Antibody Fv Design Against the Doublecortin Domain

The target was the doublecortin domain of human neuronal migration protein doublecortin.

Target sequence: KKVRFYRNGDRYFKGIVYAVSSDRFRSFDALLADLTRSLSDNINLPQGVRYIYTIDGSRKIGSMDELEEGESYVCSSDNFFKKVEYT

Starting Fv, with heavy and light chains each numbered sequentially: VH: EVQLVQSGAEVKKPGASVKVSCKASGYISLMSNFHWVRQAPGQGLEWIGGINYYFGLPKYRQKFQGRVTMTADTSTSTVYMELSSLRSEDTAVYYCAREIPPVDGRPGTDAFDVWGQGTLVTVSS VL: DVQVTQSPSSLSASVGDRVTITCRSSQSLDPNIVNDPLSWYLHKPGKAPQLLIYEASNLASGVPDRFSGSGSGTDFTLTISSLQPEDFATYYCMQEYLLVYTFGQGTKVEIK

All structures and binding outcomes described here were predicted by a model rather than measured.

1. The first mutant carried light N35D in CDR-L1, where the asparagine had grazed target K60 and N79. The replacement was predicted to impair binding severely, and the starting Fv remained the parent sequence. The model could not place this mutant reliably, so its contacts offered no explanation.

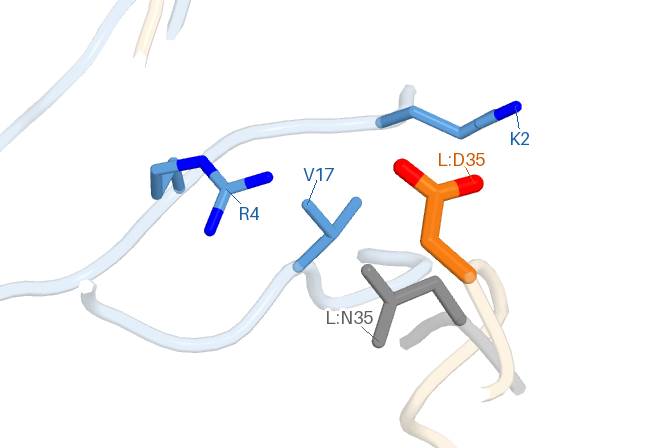
Light N35D with target K2, R4 and V17, the old binder overlaid on the new pose (old side chain gray, new orange, target residues blue). In every panel, a dashed line is a polar contact in that particular model; the description keeps to bonds found in a majority of the models.

2. Heavy V103Y put a large aromatic ring in CDR-H3, where valine had lightly touched target F28 and G62. The mutant scored about level with the parent sequence and was not kept. Tyrosine only brushed target G62, suggesting that the added bulk found little to pack against.

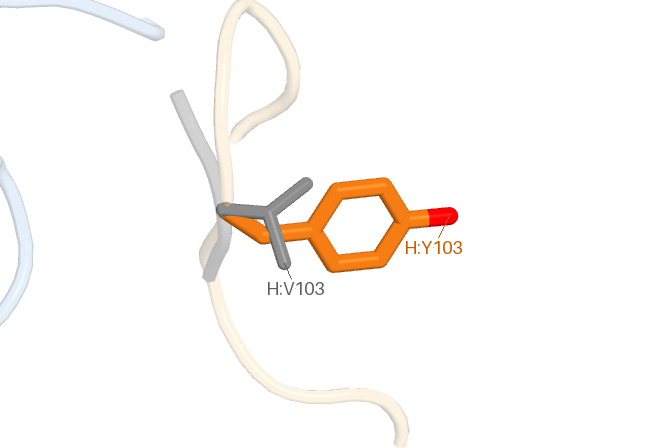
Heavy V103Y, with no target residue close enough to draw.

3. Heavy M31V shortened a CDR-H1 side chain that had rested on L32 and A33 of a target helix. It was predicted to be harmless but no help, and was set aside. Valine retained only the L32 contact, and heavy L30 lost its backbone hydrogen bond to target D29. New hydrogen bonds from CDR-H3 to target Y51 and N79 may have compensated.

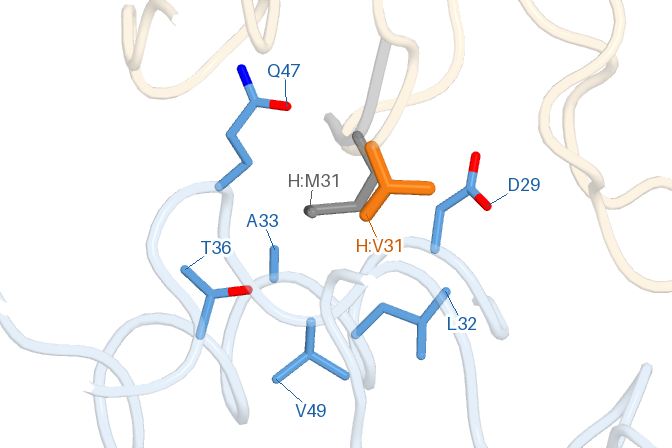
Heavy M31V with target D29, L32, A33, T36, Q47 and V49.

4. Heavy V103T exchanged a methyl group for a hydroxyl on the valine that bordered target F28 and G62. Predicted binding was essentially unchanged, and the parent sequence stood. Threonine made the same faint contacts. Its tolerance of both tyrosine and threonine suggested that this position was peripheral.

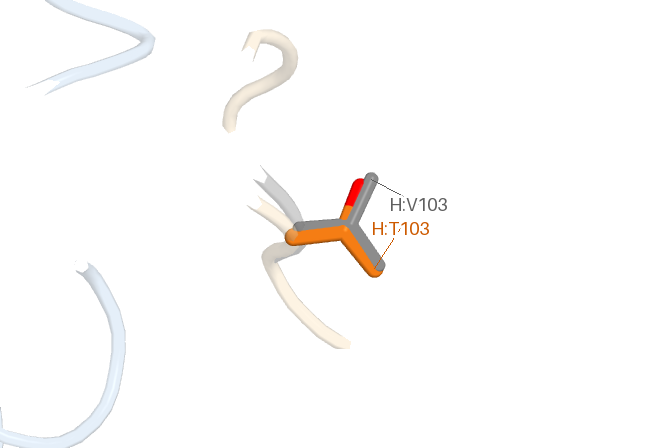
Heavy V103T, with no target residue within drawing distance.

5. Heavy G108Q added a long side chain to CDR-H3, where glycine had just reached target Y51 and K60. By the model, the mutant was far less likely to bind, and it was discarded. No dependable pose emerged. Glutamine may have lacked room, or the loop may have needed a backbone shape that glycine adopts more easily.

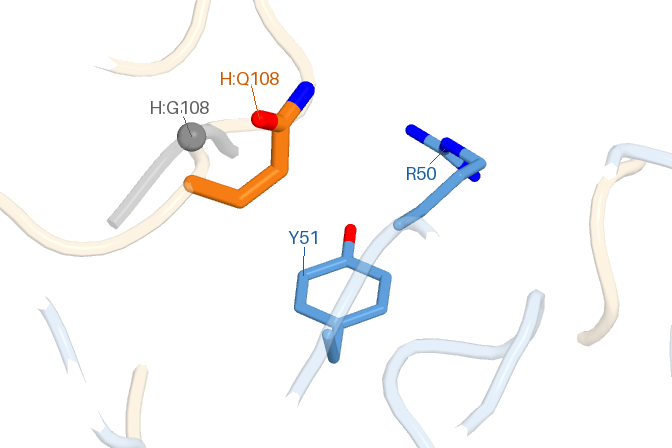
Heavy G108Q with target R50 and Y51.

6. Light P31D replaced a CDR-L1 proline that had no consistent contact with the target. It was predicted to improve binding, and the mutant became the parent sequence. Aspartate merely brushed target F80. A close approach between two negative residues, light E96 and target D78, disappeared, but that had also happened in mutant 2 without benefit. The contacts thus left the gain unexplained, although removing proline may have let the loop settle more favorably.

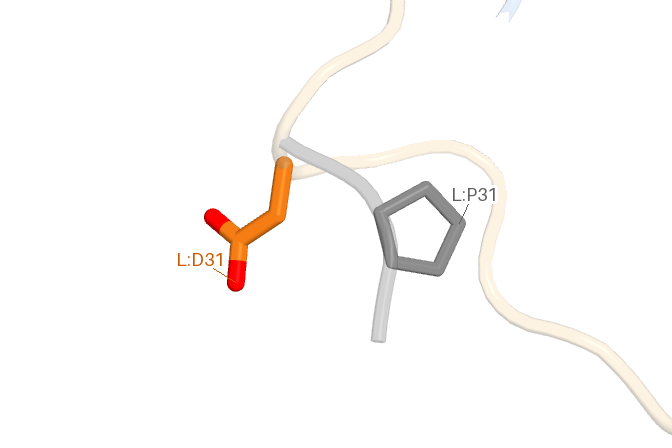
Light P31D, with the old binder overlaid on the new pose and no target residue near enough to draw.

7. Light N35D/L98G altered two loops. In this parent sequence, light N35 hydrogen-bonded to target K60 and N79, while light L98 in CDR-L3 skimmed target D78 and F80. The pair was predicted to be neutral and was not retained. Aspartate formed a salt bridge with target K60 and a hydrogen bond to N79, and glycine grazed only D78. The penalty seen in mutant 1 was absent, perhaps because the surrounding light chain had changed.

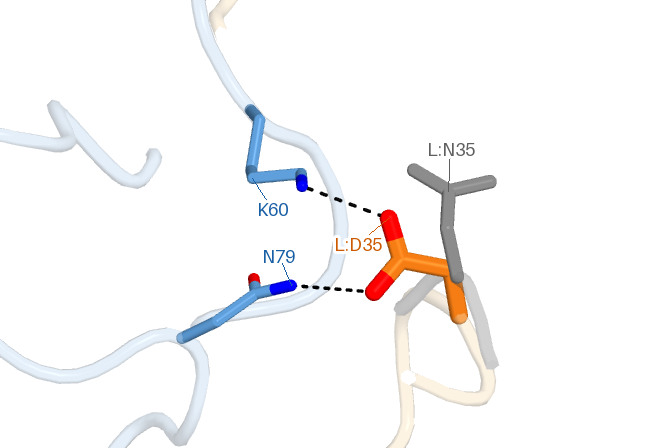
Light N35D with target K60 and N79.

8. Heavy S29P removed a CDR-H1 hydroxyl that had hydrogen-bonded to target D29. The replacement was predicted to destabilize the complex and was rejected. Proline still lay against D29 but could not donate a hydrogen bond to its carboxylate. That loss, possibly together with a stiffer backbone, was the likely cost.

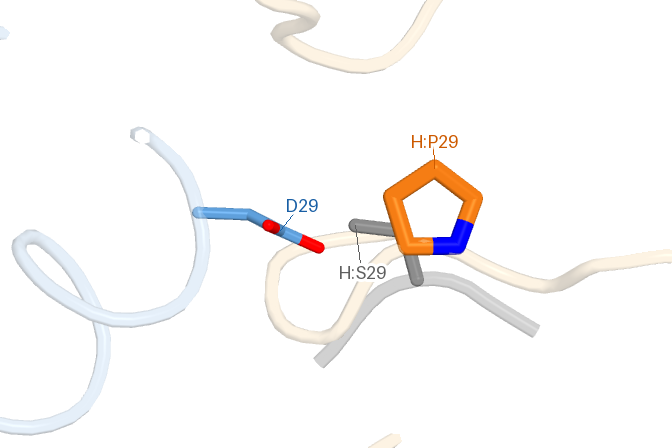
Heavy S29P with target D29.

9. The next mutant combined heavy R106V/light D31P. Heavy R106 in CDR-H3 had shared a backbone hydrogen bond with target G62, and light D31 had lain at the edge of target F80. It scored far below the parent sequence and was dropped. Its pose was too uncertain to interpret. Restoring proline presumably undid the earlier gain, and branched valine may have disturbed the CDR-H3 backbone, but the effects could not be separated.

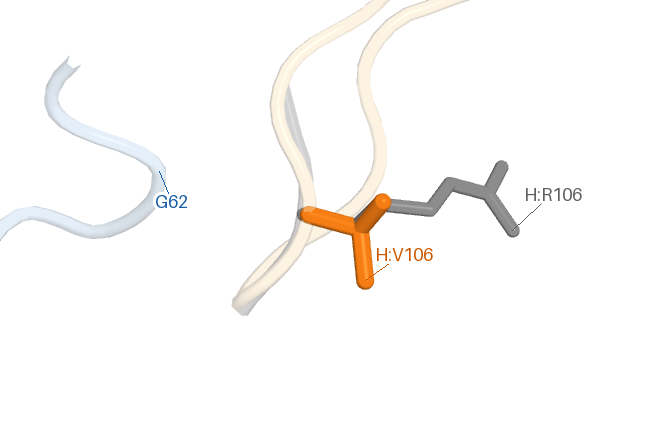
Heavy R106V with target G62.

10. Heavy F55Q/G108S replaced a CDR-H2 ring that had covered target A33, T36 and R37, along with the glycine that grazed target Y51. The combination was predicted to be very harmful and was not kept. Glutamine touched only target T36, serine pressed against R50 and Y51 and hydrogen-bonded to the R50 backbone, and heavy L57 lost its hold on target Q47. Reduced helix packing and a disturbed CDR-H3 were both plausible causes, the latter consistent with mutant 5.

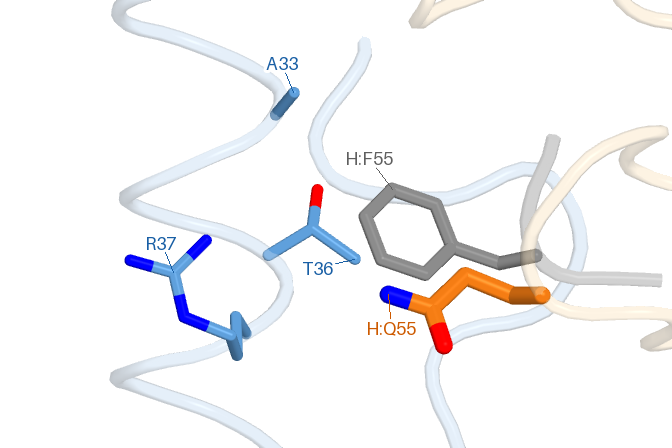
Heavy F55Q with target A33, T36 and R37.

11. Light N32L changed a CDR-L1 residue that had lain against target F81 and K83 and shared a backbone hydrogen bond with F81. The model rated this mutant less likely to bind, so the parent sequence stayed. Leucine leaned on target F80 instead, and heavy D110 lost its salt bridge to target R50 and hydrogen bond to Y51. The hydrophobic side chain may have shifted the fit at the expense of these polar contacts.

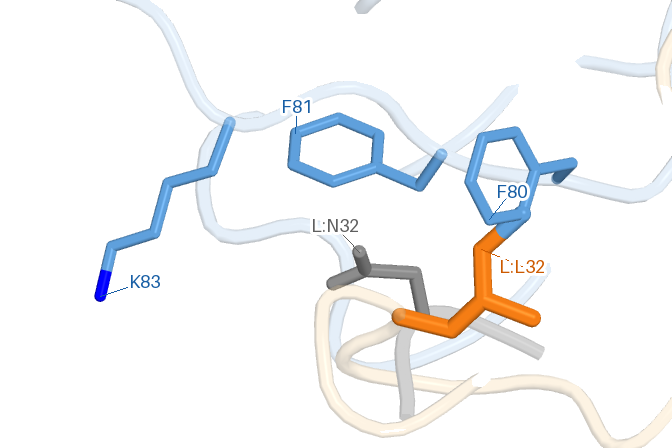
Light N32L with target F80, F81 and K83.

12. Heavy I51N introduced a polar residue in CDR-H2, where isoleucine had made marginal contact with target Q47. The mutant scored slightly above the parent sequence and took its place. Asparagine had no persistent target contact. Elsewhere, the heavy G108 backbone gained a hydrogen bond to target K60, and CDR-L1 traded some contacts for others, so the small benefit was probably indirect.

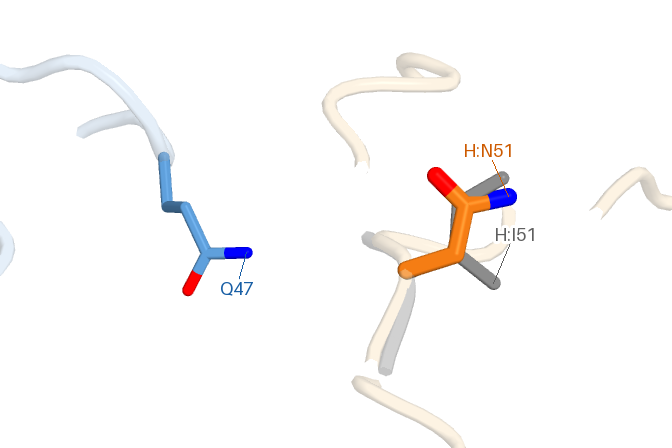
Heavy I51N with target Q47.

13. In heavy V103T/light N35D, the replaced valine had skimmed target F28 and G62, and the asparagine had hydrogen-bonded to target N79. The predicted stability of the complex hardly moved, and neither replacement was adopted. Threonine kept the same slight contacts, while aspartate made a salt bridge with target K60. Lost hydrogen bonds to target N79 and K60 may have offset that attraction.

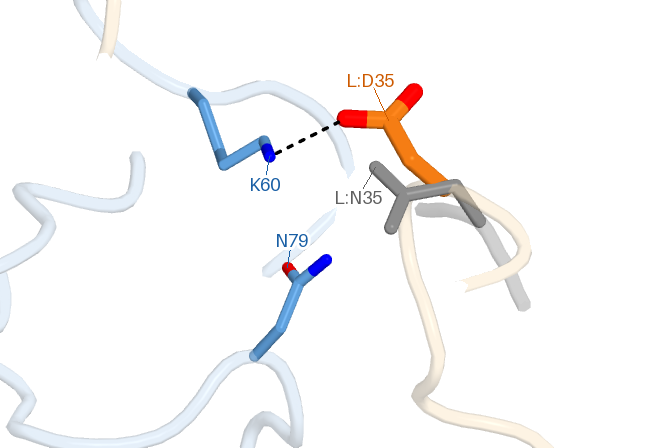
Light N35D with target K60 and N79.

14. Heavy N52L/V103T changed a CDR-H2 asparagine with no lasting target contact and the valine beside target F28 and G62. Together they were predicted to stabilize the complex, and both entered the parent sequence. Leucine just reached target Q47 and G48, while threonine touched what valine had. Heavy N33 gained a hydrogen bond to target Q47, heavy K59 settled against the same residue, and light N32 regained its backbone bond with target F81. A better fit around Q47 may have contributed. Although V103T had been neutral earlier, N52L was never tested alone, so the credit belonged to the pair.

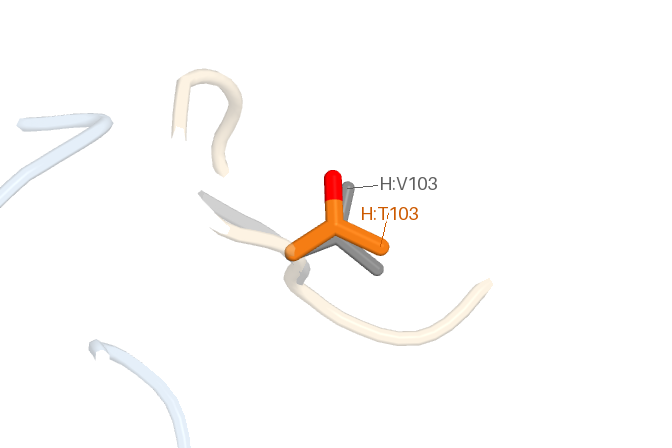
Heavy V103T, with no target residue close enough to show.

15. Heavy N33P/R106Y replaced the CDR-H1 asparagine that hydrogen-bonded to target Q47 and the arginine whose backbone paired with target G62. The pair was predicted to impair binding and was discarded. Tyrosine preserved the backbone bond, whereas proline gave up the Q47 bond and rested on target R50. Heavy Y27 and L30 also lost contacts with target D29. This pattern suggested a distorted CDR-H1, though neither replacement was isolated.

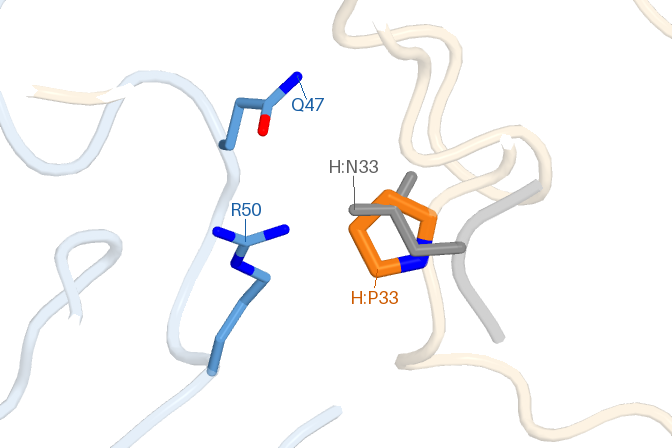
Heavy N33P with target Q47 and R50.

16. Light N35D was made alone in the current parent sequence, where the asparagine only brushed target K60 and N79. It was predicted to leave binding much the same and was not carried forward. Aspartate formed the salt bridge with target K60, perhaps balanced by light N32 losing its backbone bond to target F81 and light E96 again approaching target D78. Light N35D had now been tolerated in every mutant containing light D31, hinting that its effect depended on the rest of the loop.

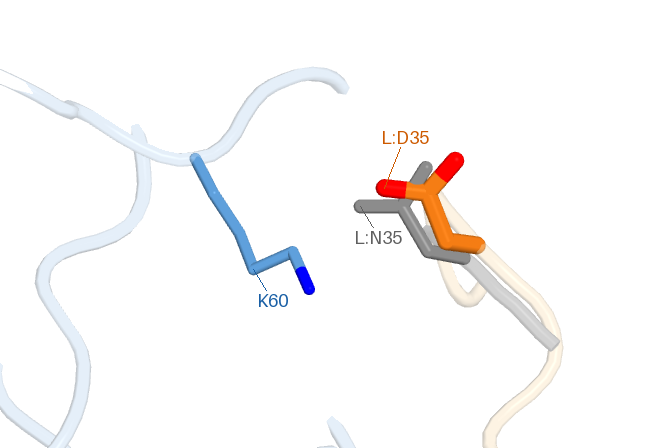
Light N35D with target K60.

The best design was mutant 14, carrying heavy I51N/N52L/V103T and light P31D. It scored far above the starting Fv, and its interface was predicted with moderate confidence.

Final sequence: VH: EVQLVQSGAEVKKPGASVKVSCKASGYISLMSNFHWVRQAPGQGLEWIGGNLYYFGLPKYRQKFQGRVTMTADTSTSTVYMELSSLRSEDTAVYYCAREIPPTDGRPGTDAFDVWGQGTLVTVSS VL: DVQVTQSPSSLSASVGDRVTITCRSSQSLDDNIVNDPLSWYLHKPGKAPQLLIYEASNLASGVPDRFSGSGSGTDFTLTISSLQPEDFATYYCMQEYLLVYTFGQGTKVEIK

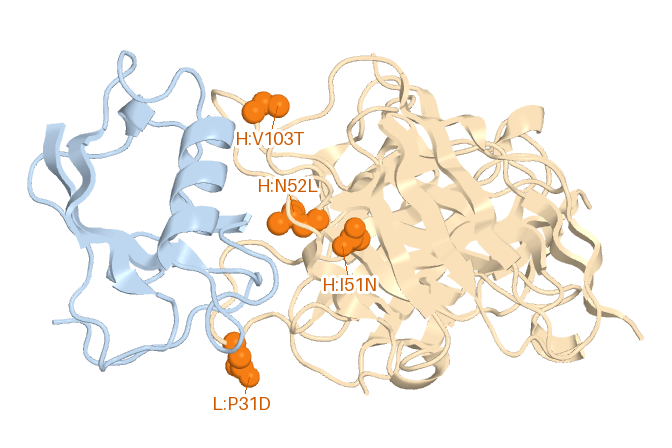
The final complex, with the target pale blue, the binder pale orange and the side chains that differ from the start as orange spheres.

The predictions favored a binder that covered the target helix from F28 to R37 with hydrophobic side chains, supplied by heavy L30, M31, F55 and P102, and offered hydroxyls at heavy Y27 and S29 to target D29. Target Q47 was held by the amide of heavy N33 and the backbone of heavy L57. Basic target residues were met by acidic ones: R50 by heavy E99 and D110, and K60 by light E55. Backbone hydrogen bonds joined heavy G105 and R106 to target G62 and light N32 to target F81, while light I33, Y97 and L98 gave target F80 a nonpolar surface.

The favored replacements all lay at the margins of this interface: aspartate rather than proline at light 31, asparagine (slightly) at heavy 51, and leucine at heavy 52 together with threonine at heavy 103. The predictions argued against proline at heavy 29, leucine at light 32, enlarging heavy G108, and light N35D alongside light P31. Heavy N33P, F55Q and replacements of heavy R106 were also suspect, though each appeared only in combination. An extra salt bridge to target K60 brought no predicted gain.